# Fitting a minibinder to a helical face of a nucleocapsid protein

The surface covered by the starting binder is a largely hydrophobic strip along a helix of the nucleocapsid protein, with isoleucines and methionines in the middle and charged residues at the edges. The 66-residue minibinder lays its second and third helices against it.

Target sequence, possibly a single domain: MTLYEELNNALERVCRINIRFMGDQQHADELTENVSGPLERLRIGQASRRDMGVLCASGIVHEANLFGANIPNVIDEMIEKMKAEVQY

Starting binder: SPSPKEEFLKNLKKAKSKEEKIKAGIDFLKSIKKELEESAETDPEKYKKALEEFEKGLPYLFLLLQ

Backbone model:
């Protein structure tokens, strides 16, 4: 699996969670817009150091390198939201 | 035994109230978290499978929160 494939999978996962569970379409769109250029250049082997800096600042490199370190925290947030749905 | 997603769907079919459906969703999420934590540093393939199960369950979790 290439670095591009790892980062693109991380982006898709983060976006899917934000849209479908957290209801935050805007955050998913902003993240995608910020990394789309750098990711495309990475895909074709033309990413600069600046491009990698953008990817690191976005957090998707961290998610890909520490795969799952953030997902358990997101799961805890999802559980708390679901508990709120059933009661007052 | 059934996978976390299979157990989640089974419990959703049996549920008769929103509370029971939410409980099924919480149980699913706890099961996924346990699998992720147990495999995070030691078993990359088991970790990946747990994330795939999480992703398969997301549409059903979304429906619970509408």
């Amino acid at each position: 699996m290439t670095l591009y494939e790892e980062l693109n999978n991380a982006l898709e996962r983060v976006c899917r969670i934000n849209i479908r569970f957290m209801g935050d379409q805007q955050h998913a769109d902003e993240l995608t817009e910020n990394v789309s250029g750098p990711l495309e250049r990475l895909r074709i082997g033309q990413a600069s150091r600046r491009d990698m800096g953008v990817l690191c600042a976005s957090g998707i490199v961290h998610e890909a390198n520490l795969f799952g370190a953030n997902i358990p925290n997101v799961i805890d947030e999802m559980i708390e939201k679901m508990k709120a749905e059933v009661q007052y | 035994s059934p996978s976390p997603k299979e157990e989640f769907l089974k419990n959703l079919k049996k549920a008769k109230s929103k509370e029971e459906k939410i409980k099924a969703g919480i149980d699913f999420l706890k099961s996924i978290k346990k699998e992720l934590e147990e495999s995070a540093e030691t078993d990359p393939e088991k970790y990946k499978k747990a994330l795939e199960e999480f992703e398969k369950g997301l549409p059903y979790l979304f429906l619970l929160l509408q």

Structures and outcomes alike are computed rather than measured, with each verdict reflecting how a structure prediction model scores the variant's interface. All changes are in the binder. Each variant is built from the best design so far and compared with it.

## The hydrophobic strip and its borders

What happens with I to Y at position 26 and L to F at position 61?

The variant is expected to be a weaker binder. The binder's I26, on helix 2, and L61, on helix 3, both rest on target M82, and I26 also meets target K83. Aromatic rings may be too bulky here, though the variant has no reliable pose to confirm this.

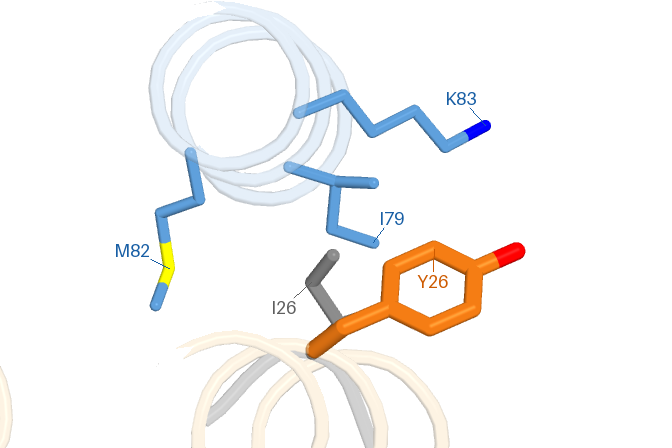
I to Y at position 26, overlaid on the earlier pose, with the old side chain gray, the new one orange and target I79, M82 and K83 blue. Dashes in these pictures mark polar contacts in a single prediction; the text counts only contacts that most of the models share.

How does the binder fare with I to H at position 32 and K to I at position 33?

It is inferior by the score. Both original residues touch target I75, and K33 also forms a salt bridge with target D76. The new placement is uncertain, but isoleucine cannot keep that bridge, and histidine is a more polar partner for I75.

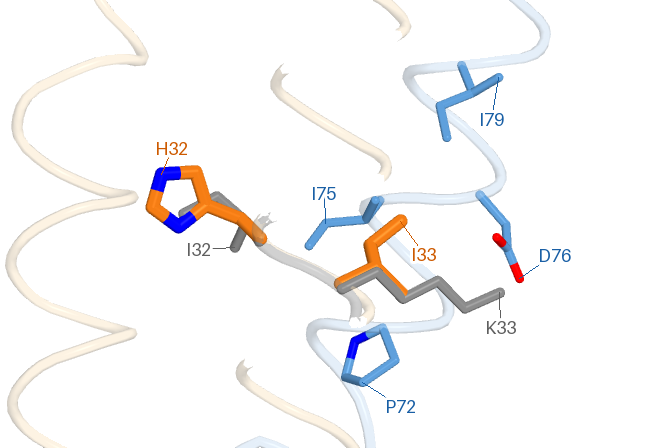
I to H at position 32 and K to I at position 33, overlaid on the earlier pose near target P72, I75 and D76.

What follows from Y to L at position 47 and L to D at position 61?

A weaker binder is expected. The binder's Y47 only grazes target A69, whereas L61 lies against target M82. A charge beside that methionine is a plausible cause, although the variant cannot be placed with confidence.

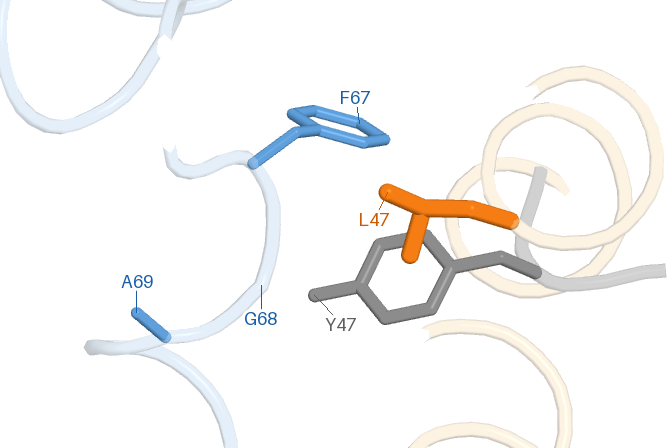
Y to L at position 47, overlaid on the earlier pose near target F67, G68 and A69.

What about L to F at position 36 with F to S at position 54?

By the score, this pair is inferior. The binder's L36 touches target I71, while F54 spans target I71, I75 and M78. No dependable pose emerges, but a small, polar serine probably cannot cover what the ring does.

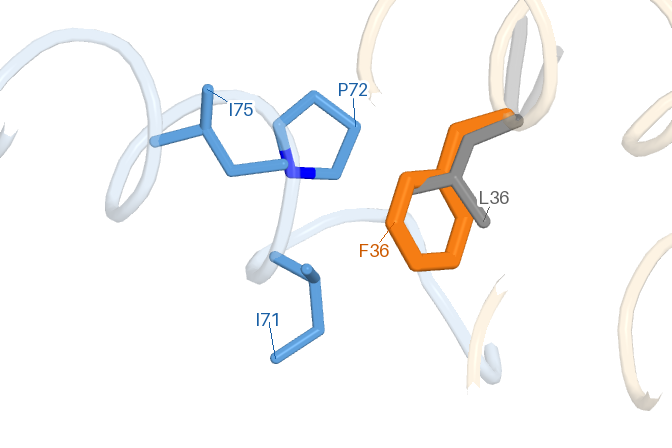
L to F at position 36, overlaid on the earlier pose near target I71, P72 and I75.

## Helix 3 and the charged rim

How do L to Q at position 58 and L to V at position 65 affect the design?

Predicted binding is about the same, and the starting design stays. In a shifted pose, Q58 replaces leucine's faint contacts with a hydrogen bond to target N65. The binder's L65 touches target F21, M82 and E85, but the shorter valine only brushes M82. Gains and losses may cancel.

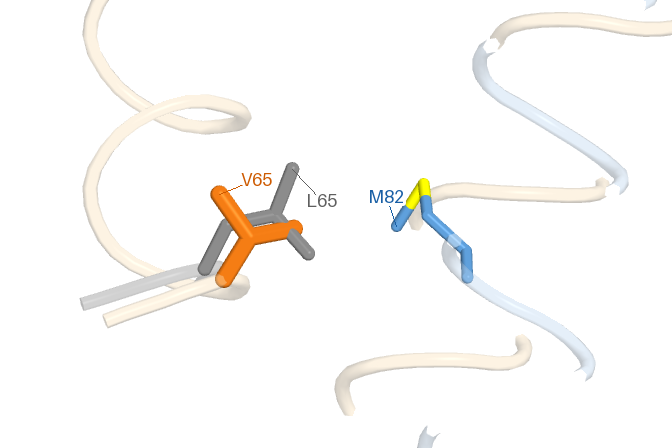
L to V at position 65 beside target M82, with the old binder overlaid on the new pose.

What comes of K to R at position 33 and L to D at position 63?

This variant is expected to be a stronger binder, and both changes carry forward. R33 keeps lysine's contacts with target P72, I75 and D76, including the salt bridge. Where L63 has no steady partner, D63 pairs with the opposite charge of target R49.

The pose also shifts: binder D27 gains a hydrogen bond to target Y88, while binder K18 loses its bridge to target E85. The new charge pair may help, but neither change is tested alone.

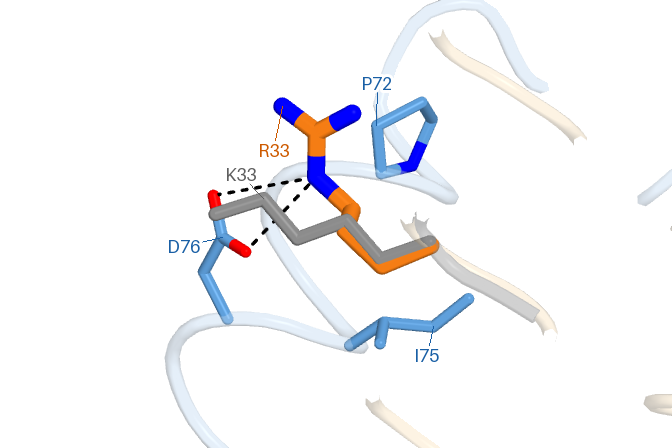
K to R at position 33 near target P72, I75 and D76, with the old binder overlaid on the new pose.

Where do L to I at position 51 and P to K at position 59 leave the design?

They leave it inferior by the score. I51 still touches target I71 but lacks leucine's packing and backbone hydrogen bond with target N65. P59 sits against target M52 and C56, whereas K59 finds no lasting partner, suggesting that this nonpolar patch suits a compact, uncharged residue. The binder also moves and loses contacts with target Y88.

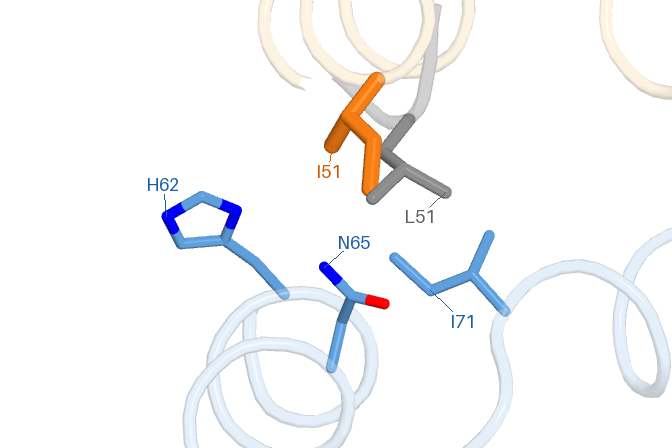
L to I at position 51 near target H62, N65 and I71.

## Where helices 2 and 3 meet the target

What is the effect of R to L at position 33 and F to L at position 54?

A far weaker binder is expected. Leucine cannot reproduce R33's bridge to target D76, and it offers less surface than F54 to target I71, I75 and M78. With no trustworthy pose, either loss could be responsible.

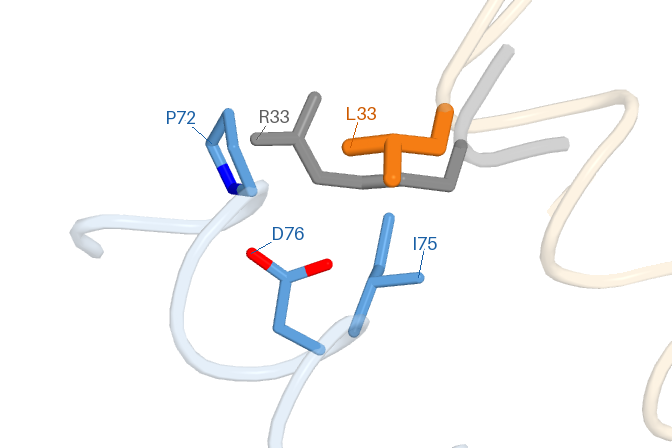
R to L at position 33 near target P72, I75 and D76.

How does a variant with L to V at position 29 and E to Y at position 55 compare?

It is far inferior by the score. The binder's L29 reaches target I75, M78 and I79, and E55 lies on target C56 and V61. Valine may fall short and tyrosine may crowd its site, though their contacts cannot be assigned reliably.

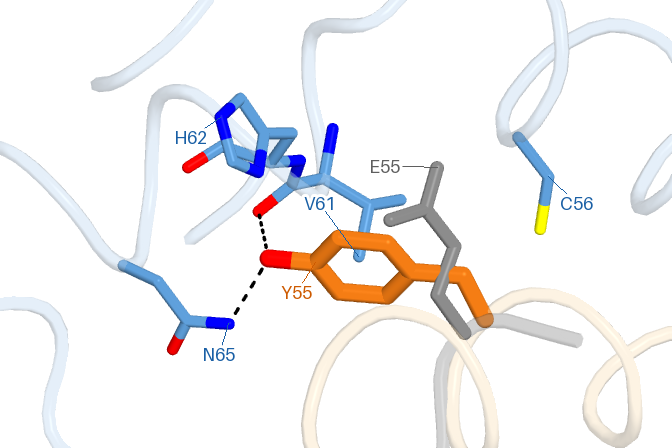
E to Y at position 55 near target C56, V61, H62 and N65.

What if R to V at position 33 accompanies L to V at position 58?

The result is expected to be a much weaker binder. The changes remove the charge that pairs with target D76 and shorten the side chain touching target M52. Valine is also less suited to helices, which may contribute, but the pose is unresolved.

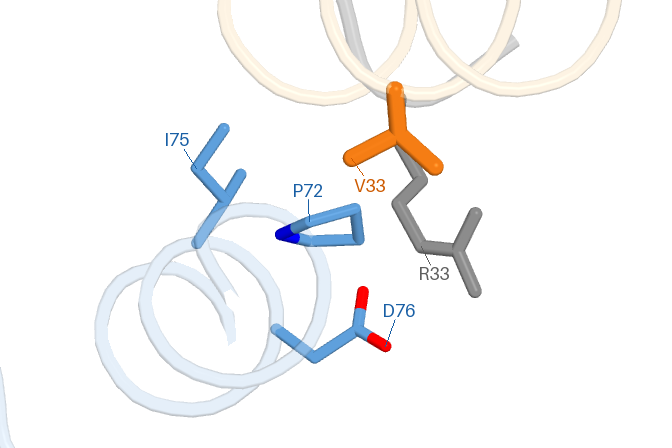
R to V at position 33 near target P72, I75 and D76.

And I to V at position 22 with R to E at position 33?

The score rates this variant far inferior. The binder's I22 nestles against target M82, E85 and V86, where valine would offer less bulk. Glutamate at position 33 would face the like charge of target D76, so repulsion is plausible, although no convincing pose shows it.

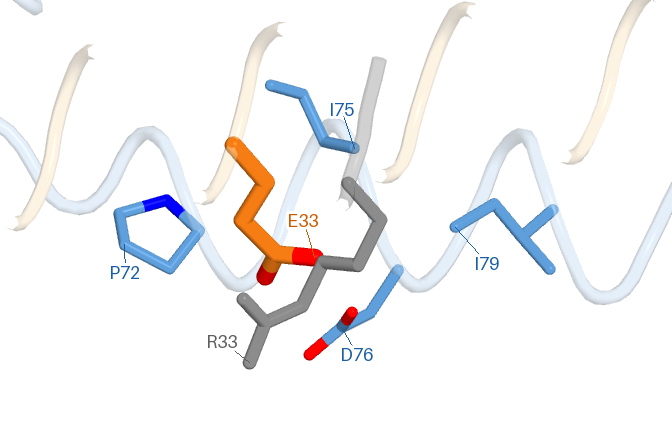
R to E at position 33 near target P72, I75, D76 and I79.

What results from E to V at both positions 37 and 55?

The variant is superior by the score and becomes the best design so far. Unlike E37, V37 settles against target P72. V55 retains glutamate's contacts with target C56 and V61 and adds H62. Small hydrophobic side chains seem to suit one or both sites. Elsewhere, binder Y47 gains a hydrogen bond to target N65 and binder K18 regains its bridge to target E85, while contacts with target Y88 are lost.

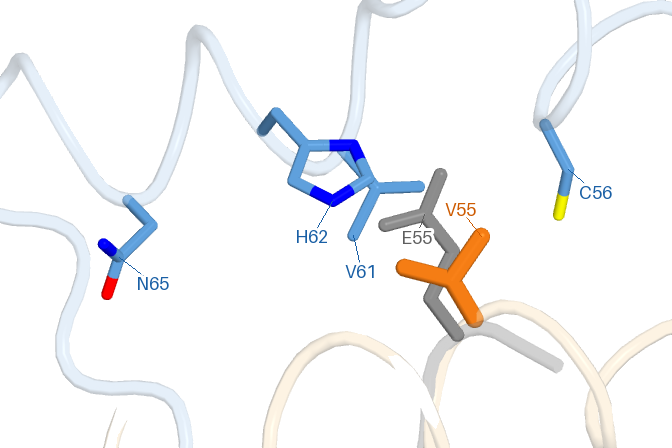
E to V at position 55 near target C56, V61, H62 and N65.

How do L to W at position 29 and L to Y at position 58 turn out?

They are expected to give a far weaker binder. Both leucines touch target M78, with L29 also against target I75 and I79, and L58 against target M52 and C56. Large rings may overfill these sites, though the variant's position on the target is unclear.

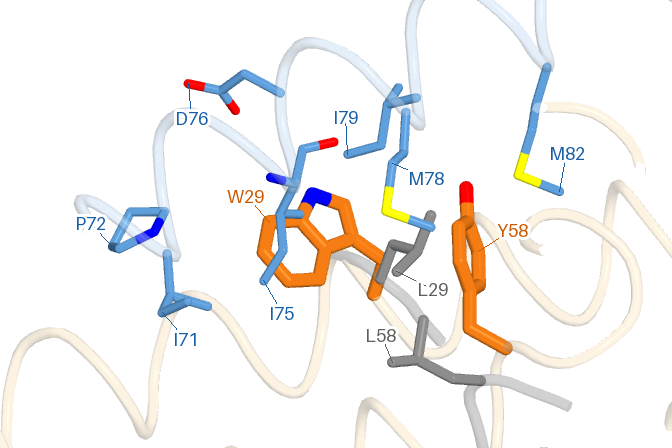
L to W at position 29 and L to Y at position 58, overlaid on the earlier pose near target I75, M78, I79 and M82.

## The edges of the interface

What do K to F at position 5 and E to K at position 19 do?

A stronger binder is expected, and both changes are kept. Position 5, on helix 1, has no steady target contact before or after, and position 19 touches target V86 either way. Binder L51 and L61 pick up contacts with target I71 and M78, respectively, but the changed residues' own contacts do not explain the gain.

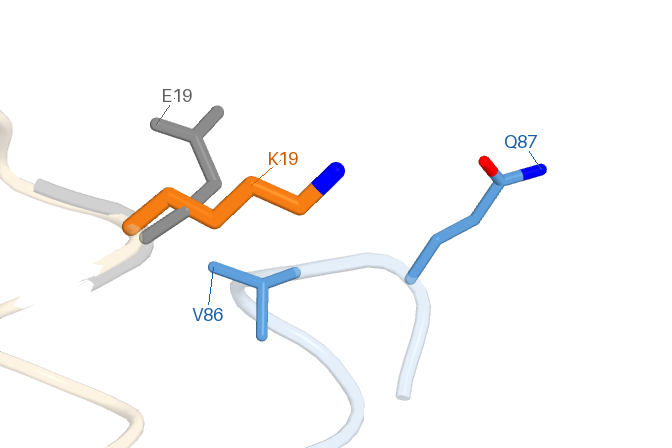
E to K at position 19 near target V86 and Q87.

How does the design respond to P to D at position 59 and D to Y at position 63?

It becomes far inferior by the score. P59's packing against target R49, M52 and C56 gives way to a salt bridge from D59 to target R16. Y63 has no stable partner in place of D63's bridge to R49. Helix 3 shifts toward target R13, R16 and I17, apparently a poor trade.

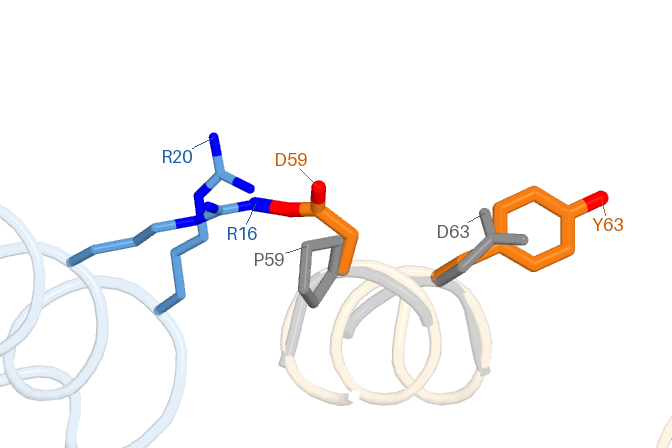
P to D at position 59 and D to Y at position 63, with target R16 and R20 and the old binder overlaid on the new pose.

What is the verdict on K to R at position 19 with Y to V at position 47?

This is expected to be a much weaker binder. R19 keeps the contact with target V86 and adds a hydrogen bond to its backbone. V47 loses tyrosine's packing and hydrogen bond with target N65, which seems the likelier cause, though the pair does not isolate it.

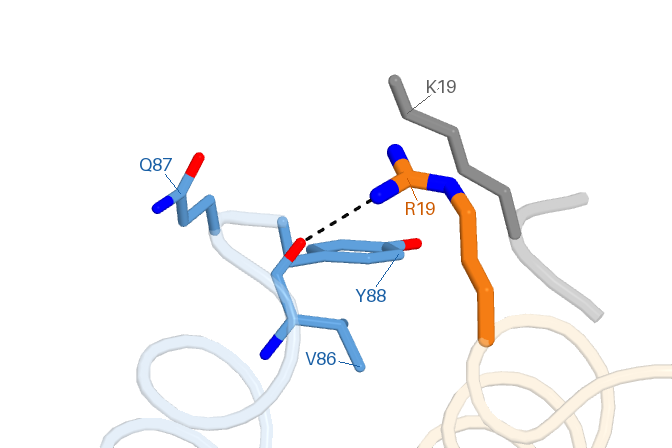
K to R at position 19 near target V86, Q87 and Y88.

What happens with R to K at position 33 and E to Q at position 53?

By the score, the variant is far inferior. K33 keeps the contact with target I75 and the bridge to target D76 but no longer touches target P72. Neither residue at position 53 steadily meets the target. These small differences do not readily explain so large a drop.

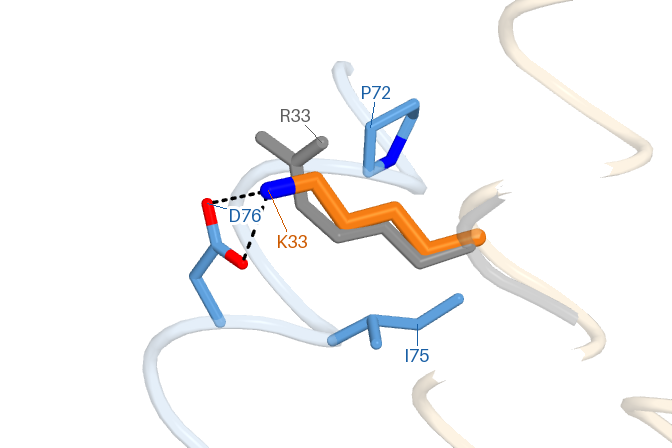
R to K at position 33 near target P72, I75 and D76.

## The whole interface

The best design overall is expected to be a far stronger binder than the start. It carries K to F at position 5, E to K at 19, K to R at 33, E to V at 37 and 55, and L to D at 63.

Final binder: SPSPFEEFLKNLKKAKSKKEKIKAGIDFLKSIRKELVESAETDPEKYKKALEEFVKGLPYLFDLLQ

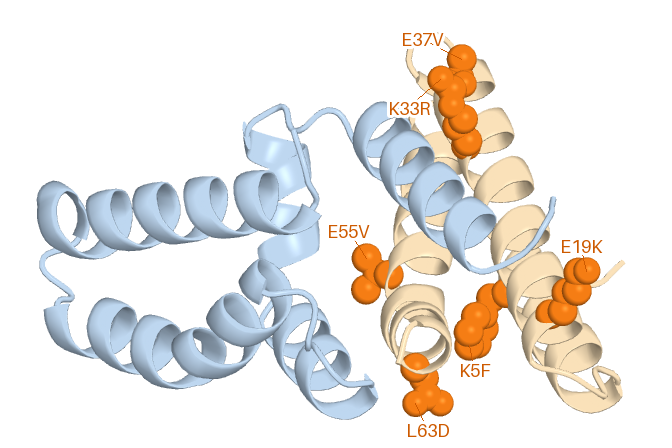
The final complex, with the target pale blue, the binder pale orange and the side chains that differ from the start as orange spheres.

The predictions favor a hydrophobic core in which binder I22, I26, L29, F54, L58 and L61 cover the target strip from I71 to M82. Around it, they favor compact residues at binder positions 37, 55 and 59, along with three polar pairings: binder R33 with target D76, binder D63 with target R49, and binder Y47 with target N65.

Because the changes come in pairs, each preference is an inference. On that basis, the predictions argue against aromatic rings in place of the core's leucines and isoleucines, smaller residues at positions 22, 29, 47 and 54, charges at 59 and 61, and giving up the arginine at 33 or the aspartate at 63.